# Reading an antibody interface with an ESAT-6-like protein

The target was an ESAT-6-like protein from Actinomycetes. The site was a helical surface mixing threonines, hydrophobic side chains and charged residues, many of them acidic.

Target sequence: MSERGLVVHQGSLSSMETALADATTAITQQIDELLEEVERLTPSWEESSESHAAHLEHQQKLRDGVKQLTDALDQVTQKLATYREDAREIEVENVAIVN

Starting antibody Fv: VH: QVQLQQSGPRLVRPSQTLSLTCAISGDSVSRRRKSWSWIRQSPSRGLEWLGRTYYLLHWFDDYAVSVKSRITVNPDTSRNQFTLQLNSVTPEDTALYYCARGSSTGGPIFYHFDYWGQGTLVTVSS VL: QSALTQPASVSGSPGQSITISCTGTSSEFALSGGVSWYQQHPDKAPKVLLYEVNKRASGVSSRFSGSKSGNTASLTISGLQAEDQADYHCSSQAYLHTFVFGGGTKLTVL

In silico complex, binder last:
Amino acid sequence: MSERGLVVHQGSLSSMETALADATTAITQQIDELLEEVERLTPSWEESSESHAAHLEHQQKLRDGVKQLTDALDQVTQKLATYREDAREIEVENVAIVN
Amino acid sequence: QVQLQQSGPRLVRPSQTLSLTCAISGDSVSRRRKSWSWIRQSPSRGLEWLGRTYYLLHWFDDYAVSVKSRITVNPDTSRNQFTLQLNSVTPEDTALYYCARGSSTGGPIFYHFDYWGQGTLVTVSS
Amino acid sequence: QSALTQPASVSGSPGQSITISCTGTSSEFALSGGVSWYQQHPDKAPKVLLYEVNKRASGVSSRFSGSKSGNTASLTISGLQAEDQADYHCSSQAYLHTFVFGGGTKLTVL
């Protein structure tokens, strides 16, 4: 692996961190707006316990999906931070070898 | 004016469950873009975030890895409060415990703790 | 479970500017924008000063400012006053579901 190749990877990782931060912000904001809209559109369920139960089940599935998505975003964020730290350690070793 | 009032025992024996309550006035435990955290402080560890609960259509919970197997944070909408339960305590759980409201602007991504309870010093000893 | 690194103490004279650092790993600053600062007077609960790196909480003096470069966040207090003598804590929302605090800094105003 060349020194120039390592430098390019560091720049690409920094760009990926910025893109991930922007995507995470956009996704979490869209989730917030979606959940607000679902709450606003949810009618008062006075007519049937079957309709109420089905609605509660759908809300629970939505909550589980939101949790899975935000957990996945944290996992990706953690992996990128790990890759960046590993690349930094390699750069320090290469500088020490050259000097 | 938002106020958080803590209550609960100050002495707990090892292996028992630490339980604290935080009563909320001037806000609702189910308010959007608010979260409800427990944070403790000790001389050896400083401030340590333990966990939170918050409402976005349904209740969500987040817990620090260090206590995740032992902690529960429960909301109570009827009393407008939330509680901490920390199971199987040891002397290392001795600390000043705070409840705190977390606030986020414009979305659910970044929270900061803008209101705090008065603190409860909990001692875990035989 | 690491803590963010802060100097144990900092001192300054009235009218001076001082800076308190808060250094963490890439993982502790993974989301980078979730940095907050809290002031704590003796026997009092912490009070938020800054959030999202450099945004001032309501009612907080413009003498308090924040910045972040790489894995180091900074709190700067300009025009130091006697009532600024307190403990200062940084925090990072390292991930959507996780927060970490620094060890705290005691500021003495001489």
């Amino acid at each position: 692996m060349s020194e120039r190749g390592l430098v390019v990877h560091q720049g690409s990782l920094s760009s990926m961190e910025t893109a991930l931060a922007d995507a995470t912000t956009a996704i979490t904001q869209q989730i917030d707006e979606l959940l607000e809209e679902v709450e606003r559109l949810t009618p008062s369920w006075e007519e049937s316990s079957e309709s109420h139960a089905a609605h509660l089940e759908h809300q629970q599935k939505l909550r589980d999906g939101v949790k899975q998505l935000t957990d996945a975003l944290d996992q990706v964020t953690q992996k990128l931070a790990t890759y960046r730290e590993d690349a930094r350690e390699i750069e320090v070793e290469n500088v020490a070898i050259v000097n | 004016q938002v106020q958080l009032q803590q209550s609960g025992p100050r002495l707990v024996r090892p292996s028992q469950t630490l339980s604290l309550t935080c009563a909320i006035s001037g806000d609702s435990v189910s308010r959007r873009r608010k979260s409800w955290s427990w944070i403790r402080q000790s001389p050896s560890r400083g401030l340590e975030w333990l966990g939170r609960t918050y409402y976005l259509l349904h209740w969500f919970d987040d817990y620090a890895v260090s206590v995740k197997s032992r902690i529960t944070v429960n909301p109570d909408t009827s009393r407008n409060q939330f509680t901490l339960q920390l199971n199987s305590v040891t002397p290392e759980d001795t600390a000043l415990y705070y409840c705190a409201r977390g606030s986020s602007t414009g979305g659910p991504i970044f929270y900061h703790f803008d209101y705090w309870g008065q603190g409860t010093l909990v001692t875990v000893s035989s | 479970q690491s803590a963010l690194t802060q100097p144990a103490s900092v001192s300054g004279s009235p009218g001076q500017s001082i800076t308190i650092s808060c250094t963490g790993t890439s993982s502790e600053f993974a989301l980078s924008g979730g940095v907050s600062w809290y002031q704590q007077h003796p026997d009092k609960a912490p009070k938020v000063l800054l959030y999202e790196v450099n945004k001032r909480a309501s009612g907080v003096s413009s003498r308090f400012s924040g910045s972040k470069s790489g894995n180091t966040a900074s709190l700067t207090i300009s025009g130091l006053q006697a009532e600024d003598q307190a403990d200062y804590h940084c925090s990072s929302q390292a991930y959507l579901h996780t927060f970490v605090f620094g060890g705290g800094t005691k500021l003495t105003v001489l």

Every effect on binding described here came from computed assessments of modelled structures, with nothing measured experimentally. Numbering is sequential along each chain. Each candidate was built on, and compared with, the running best, initially the starting Fv.

## 1. Heavy-chain P108A

Heavy-chain P108, in CDR-H3, rested against target T28, Q29 and D32. With alanine there, predicted affinity decreased, and the change was dropped. No reliable pose emerged, so a loss of packing was only a plausible explanation.

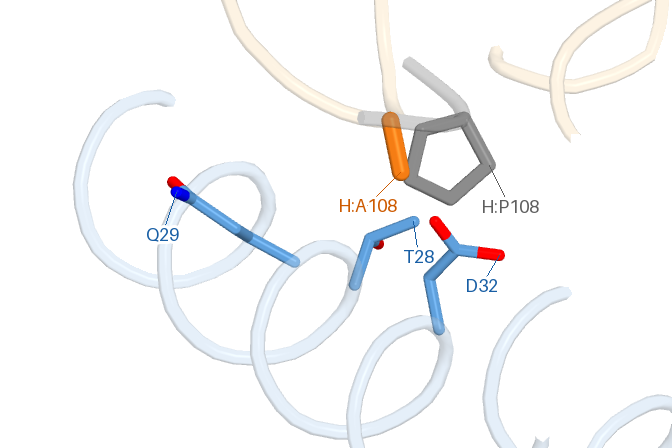
Heavy-chain P108A beside target T28, Q29 and D32, with the old side chain gray, the new one orange and target residues blue. Here and below, any dashes link polar atoms that lie close in one sampled model; the text follows the consensus of the predictions, so the two can differ.

## 2. Heavy-chain G106K and P108L

Heavy-chain G106, which had no consistent target contact, became lysine, and the same CDR-H3 proline became leucine. Predicted binding improved, making this the running best. The lysine reached target Q29, while the leucine lay against T28 and I31. Added hydrophobic contact may have helped, but neither change was tested alone.

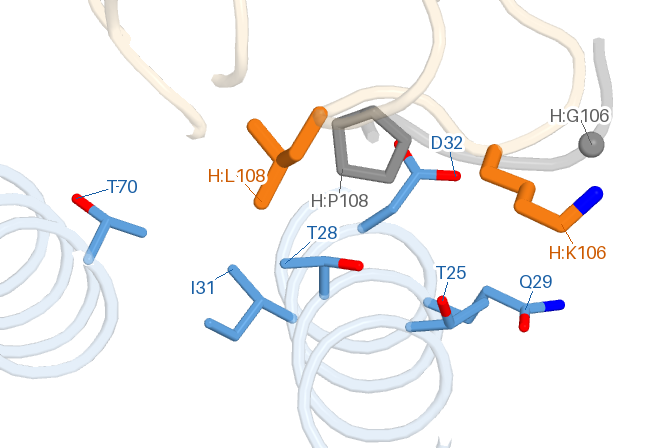
Heavy-chain G106K and P108L near target T28, Q29 and I31.

## 3. Heavy-chain I109D and light-chain Y95S

Heavy-chain I109 in CDR-H3 touched target T25, and light-chain Y95 in CDR-L3 covered target D74, T77 and Q78. Substituting aspartate and serine was expected to hurt badly, and neither was kept. The aspartate only grazed target T25 and T28, and the serine just hydrogen-bonded to D74. Losing packing in two loops probably contributed.

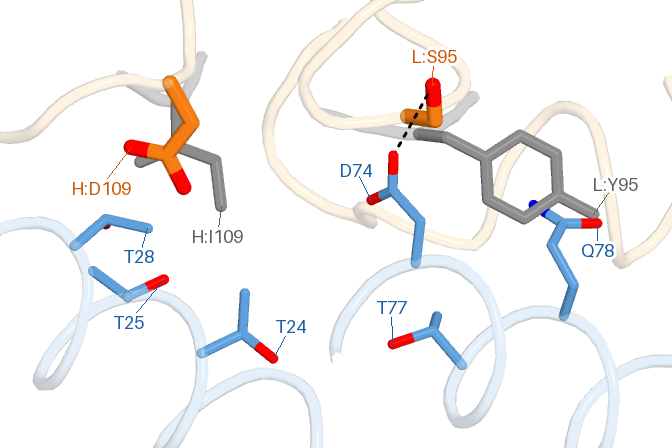
Heavy-chain I109D and light-chain Y95S with target T25, T28, D74, T77 and Q78.

## 4. Heavy-chain L108S

Serine replaced heavy-chain L108, which contacted target T28 and I31. Predicted affinity decreased sharply, so leucine stayed. The candidate could not be placed confidently, but the result suggested that a small polar residue was a poor substitute for nonpolar bulk.

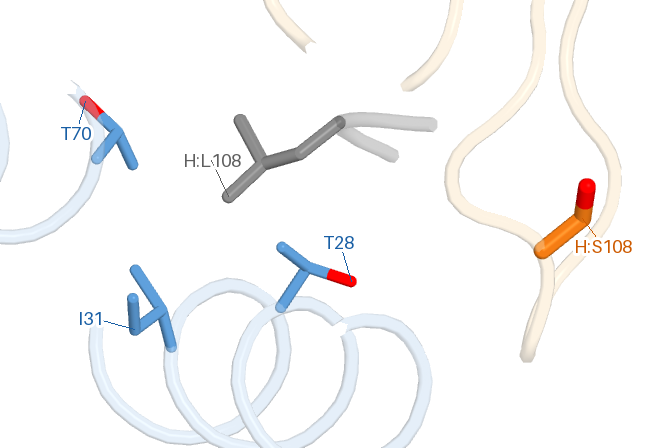
Heavy-chain L108S laid onto the earlier design's pose, with target T28, I31 and T70.

## 5. Light-chain L31Y and Y95S

Light-chain L31 in CDR-L1 touched target T77, as did light-chain Y95, which also spanned target D74 and Q78. Predicted binding was reduced by the paired changes, and both were discarded. The new tyrosine met target T24, D74 and T77 and hydrogen-bonded to D74, but the serine made little contact. Its CDR-L3 neighbours lost interactions too, which may have outweighed the CDR-L1 gains.

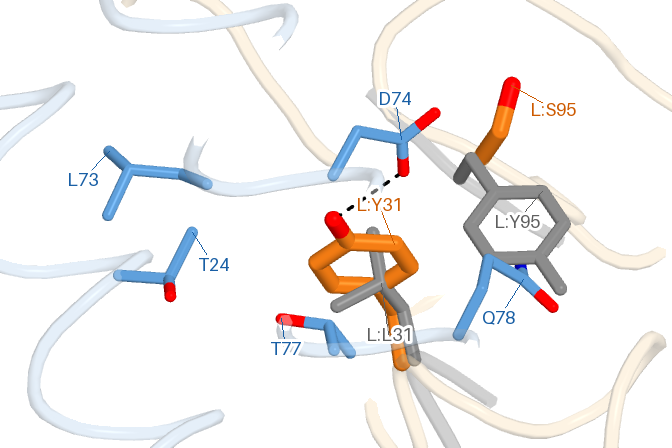
Light-chain L31Y and Y95S among target T24, D74, T77 and Q78.

## 6. Heavy-chain L56W

Heavy-chain L56, in CDR-H2, leaned on target L35. Tryptophan left predicted binding essentially unchanged and was not adopted. It contacted target I31, D32, L35 and V66 and hydrogen-bonded to D32, while light-chain H97 lost a hydrogen bond to target D71. Why the broader contact brought no benefit was unclear.

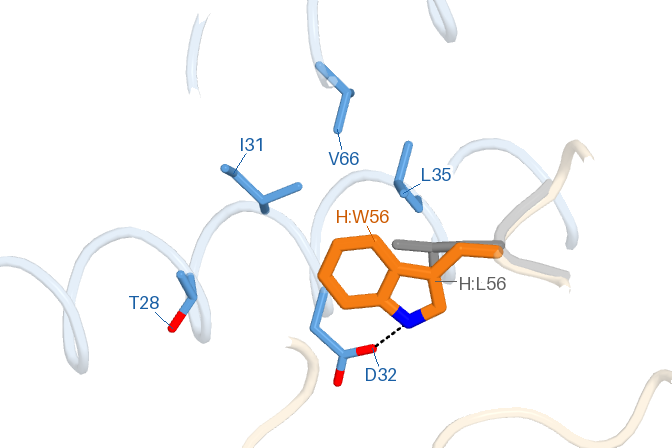
Heavy-chain L56W with target I31, D32, L35 and V66.

## 7. Heavy-chain I109P and light-chain Y95S

Proline replaced the heavy-chain isoleucine on target T25, and serine replaced the light-chain tyrosine across target D74, T77 and Q78. Predicted affinity decreased, leaving the running best in place. The proline still touched target T25, whereas the serine engaged only D74, and light-chain H97 lost its backbone hydrogen bond to that aspartate. This pointed toward the missing ring without isolating it.

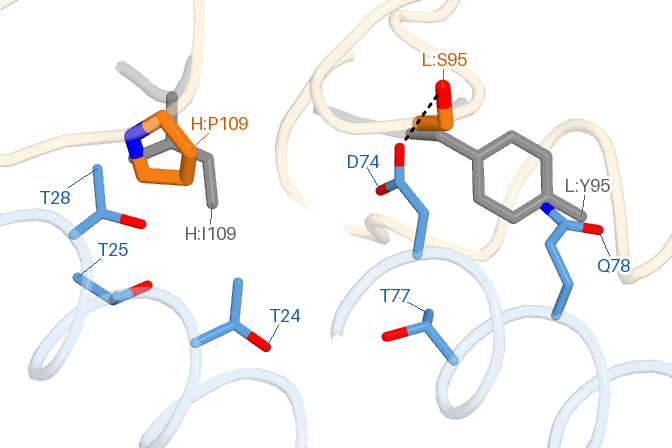
Heavy-chain I109P and light-chain Y95S near target T25, D74, T77 and Q78.

## 8. Heavy-chain R33H

In CDR-H1, heavy-chain R33 formed a salt bridge with target D32. Histidine was expected to make little difference, and arginine was retained. The histidine ring touched and hydrogen-bonded to the same aspartate, perhaps compensating for the lost charge pair.

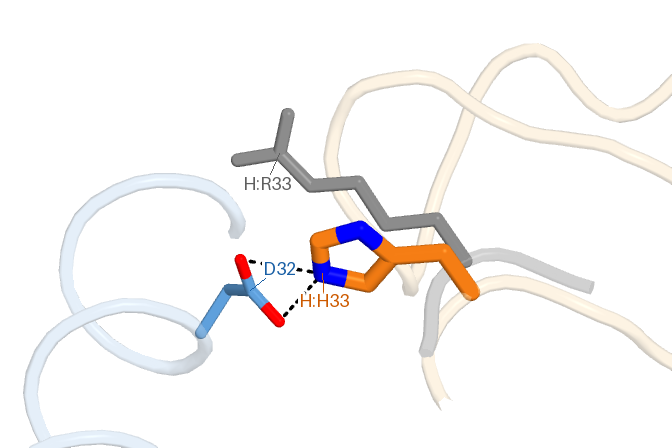
Heavy-chain R33H beside target D32.

## 9. Heavy-chain L56D and light-chain Y95N

These changes replaced the heavy-chain leucine on target L35 and the light-chain tyrosine on target D74, T77 and Q78. Predicted affinity stayed about level, and neither was carried forward. The pose shifted: the aspartate formed a salt bridge with target R63, the asparagine touched target D74, and heavy-chain R32 let go of target D32. Given that rearrangement, the result did not show that the tyrosine was dispensable in the earlier pose.

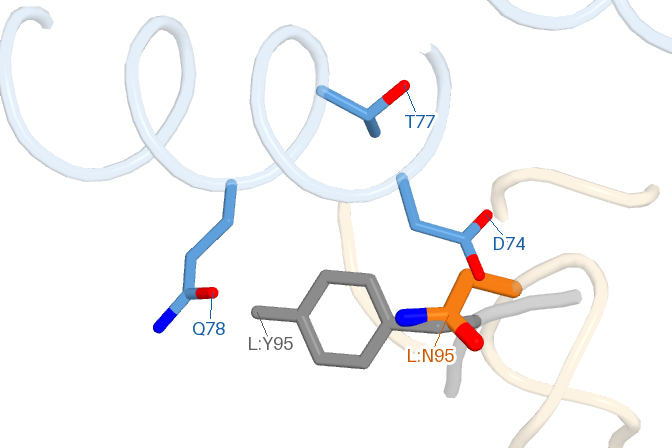
Light-chain Y95N with target D74, T77 and Q78.

## 10. Heavy-chain L56R

Arginine took the place of heavy-chain L56 against target L35. Predicted binding was about the same, so leucine remained. The arginine preserved that contact and formed salt bridges with target D32 and E39, but heavy-chain R32 lost its own bridge to target D32. One arginine seemingly just displaced the other.

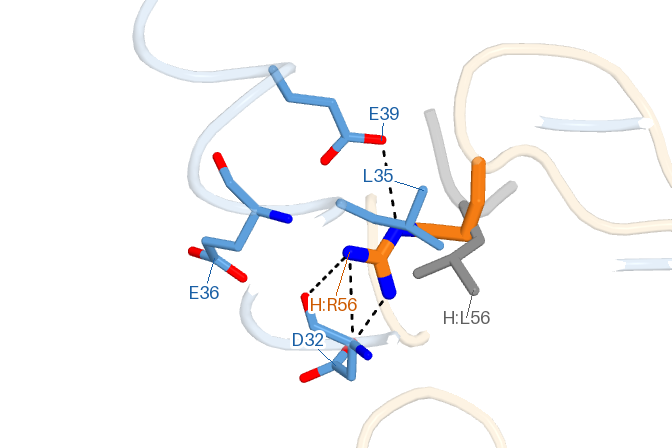
Heavy-chain L56R near target D32, L35, E36 and E39.

## 11. Light-chain L96I

Light-chain L96 in CDR-L3 sat among target T24, T28, T70, L73 and D74, its backbone hydrogen-bonded to D74. With isoleucine, predicted affinity increased, and this became the running best. The residue's partners stayed the same, so they did not explain the gain. Branching closer to the backbone may have fitted better between the helices.

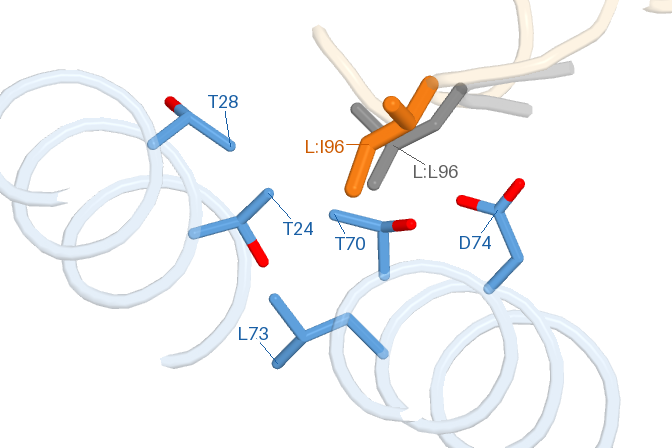
Light-chain L96I among target T24, T28, T70, L73 and D74.

## 12. Light-chain I96H

Histidine replaced light-chain I96 in that cluster of target threonines, L73 and D74. The change was expected to hurt greatly and was rejected. Without a dependable pose the reason remained uncertain, though a flat, polar ring might fit poorly where aliphatic side chains had packed.

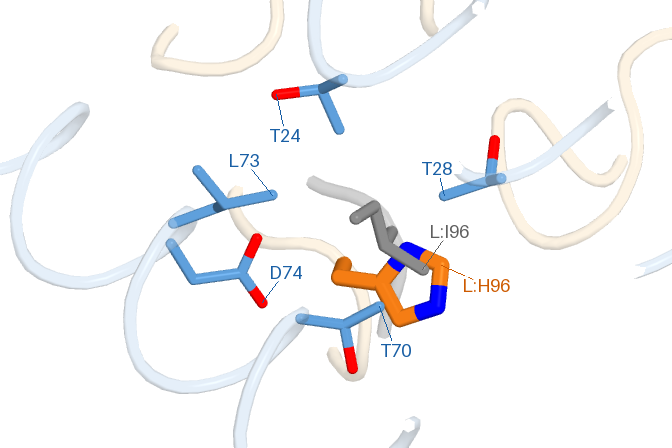
Light-chain I96H with target T24, T28, T70, L73 and D74.

## 13. Heavy-chain H58V

Heavy-chain H58 in CDR-H2 contacted target Q59, Q60 and R63, with a hydrogen bond to Q60. Valine left predicted affinity roughly unchanged and was not kept. It still touched target Q59 and R63, suggesting that the Q60 interaction mattered little or was offset by light-chain H97 regaining its bond to target D71.

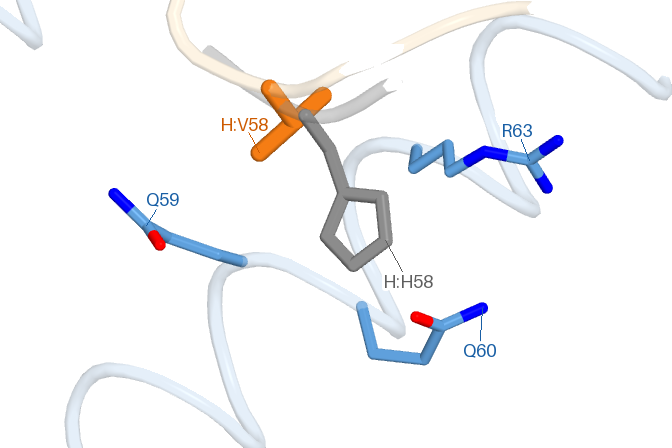
Heavy-chain H58V beside target Q59, Q60 and R63.

## 14. Heavy-chain L57G

Heavy-chain L57, also in CDR-H2, lay against target L35, V38, E39 and Q59. Predicted binding improved with glycine, giving a new running best. The glycine merely brushed target E39, but heavy-chain Y55 now packed against and hydrogen-bonded to that glutamate, and heavy-chain H58 gained a hydrogen bond to target Q59. Extra room or flexibility probably let these neighbours settle in.

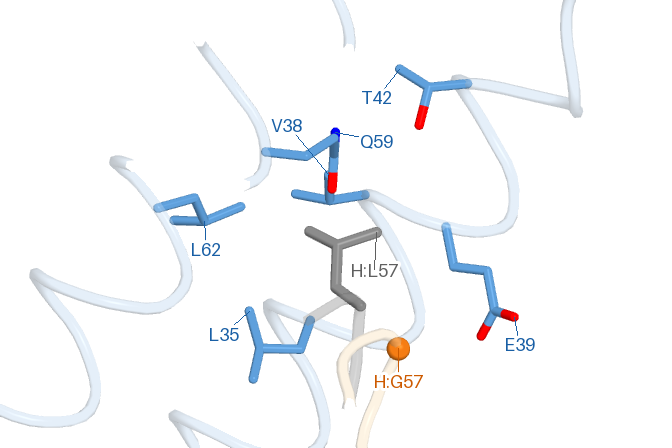
Heavy-chain L57G near target L35, V38, E39 and Q59.

## 15. Light-chain Y95S

Light-chain Y95 covered target D74, T77 and Q78 and by now also hydrogen-bonded to Q78. Serine alone caused a large decrease in predicted affinity, so tyrosine stayed. The serine offered just a hydrogen bond to target D74, and several CDR-H3 contacts disappeared. This isolated change supported the idea that the tyrosine's reach along the helix steadied this pose.

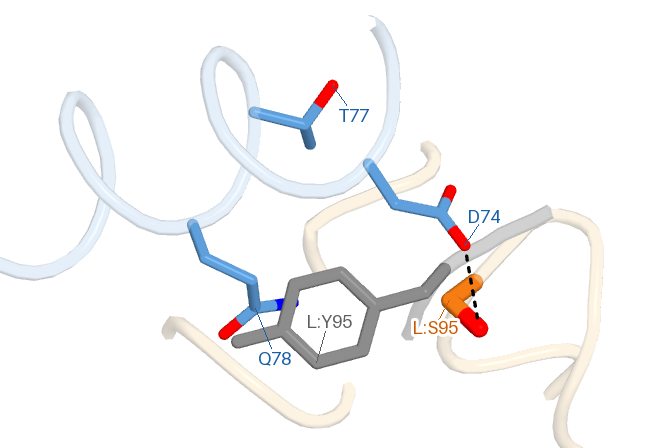
Light-chain Y95S with target D74, T77 and Q78.

## 16. Heavy-chain L108S

In the updated running best, heavy-chain L108 met target T28 through packing and a backbone hydrogen bond. Predicted binding was again greatly reduced by serine, which was discarded. It only skimmed target Q29, and heavy-chain R32 lost its bonds to target D32. As with alanine, the side chain was probably too small to seat the loop.

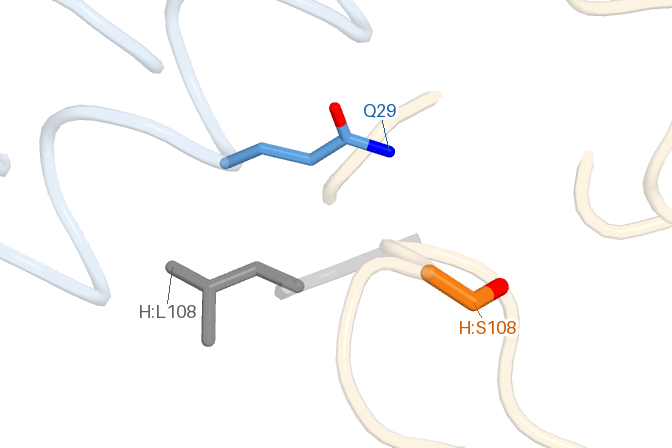
Heavy-chain L108S near target Q29, with the old binder laid onto the new pose.

## 17. Heavy-chain I109H

Heavy-chain I109 rested on target T24 and T25. Histidine was expected to hurt, and the running best stood. The ring kept both contacts and added hydrogen bonds to target T25 and T28, but heavy-chain K106 and F110 lost their contacts with target T25 and A21, respectively. The new bonds may not have repaid those losses and the cost of stripping water from a polar ring.

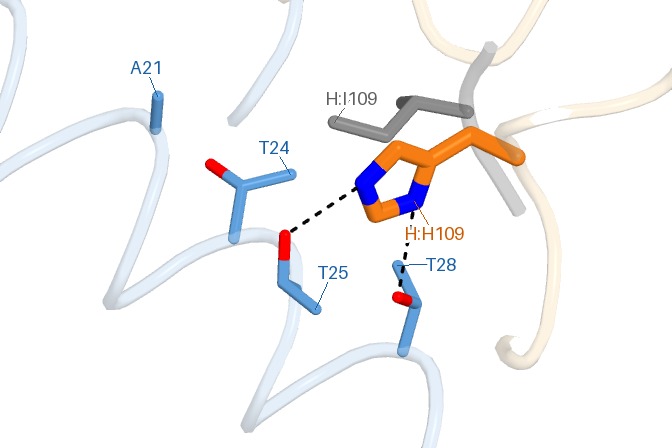
Heavy-chain I109H among target A21, T24, T25 and T28.

## The resulting design and what this target wants

Candidate 14 was the overall best, carrying heavy-chain L57G, G106K and P108L and light-chain L96I. Its predicted binding was far better than the start's, and its interface was modelled with confidence.

Final Fv: VH: QVQLQQSGPRLVRPSQTLSLTCAISGDSVSRRRKSWSWIRQSPSRGLEWLGRTYYLGHWFDDYAVSVKSRITVNPDTSRNQFTLQLNSVTPEDTALYYCARGSSTKGLIFYHFDYWGQGTLVTVSS VL: QSALTQPASVSGSPGQSITISCTGTSSEFALSGGVSWYQQHPDKAPKVLLYEVNKRASGVSSRFSGSKSGNTASLTISGLQAEDQADYHCSSQAYIHTFVFGGGTKLTVL

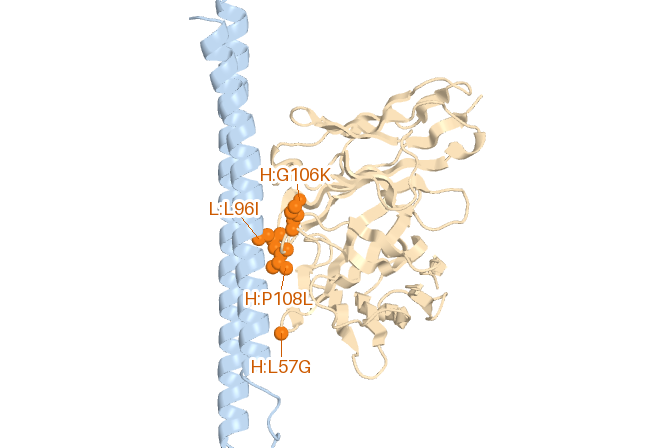
The whole final complex, with the target pale blue, the binder pale orange and side chains differing from the start as orange spheres.

The predictions favored aliphatic side chains against the target's threonine-rich surface: heavy-chain L108 on target T28, heavy-chain I109 on target T24 and T25, and light-chain I96 among target T24, T70, L73 and D74. Threonine's methyl group may explain that preference. They also favored tyrosine at light-chain 95, spanning target D74 to Q78, with light-chain I96 and H97 making backbone hydrogen bonds to target D74.

The target's acidic D32, E36 and E39 paired with heavy-chain R32 and R33, although histidine served about as well at 33. Glycine was favored at heavy-chain 57, leaving heavy-chain Y55, H58 and F60 to carry the CDR-H2 contacts.

The predictions argued against small residues at heavy-chain 108, serine at light-chain 95, and histidine at light-chain 96 or heavy-chain 109. Extra bulk or positive charge at heavy-chain 56 added local contacts without improving predicted affinity.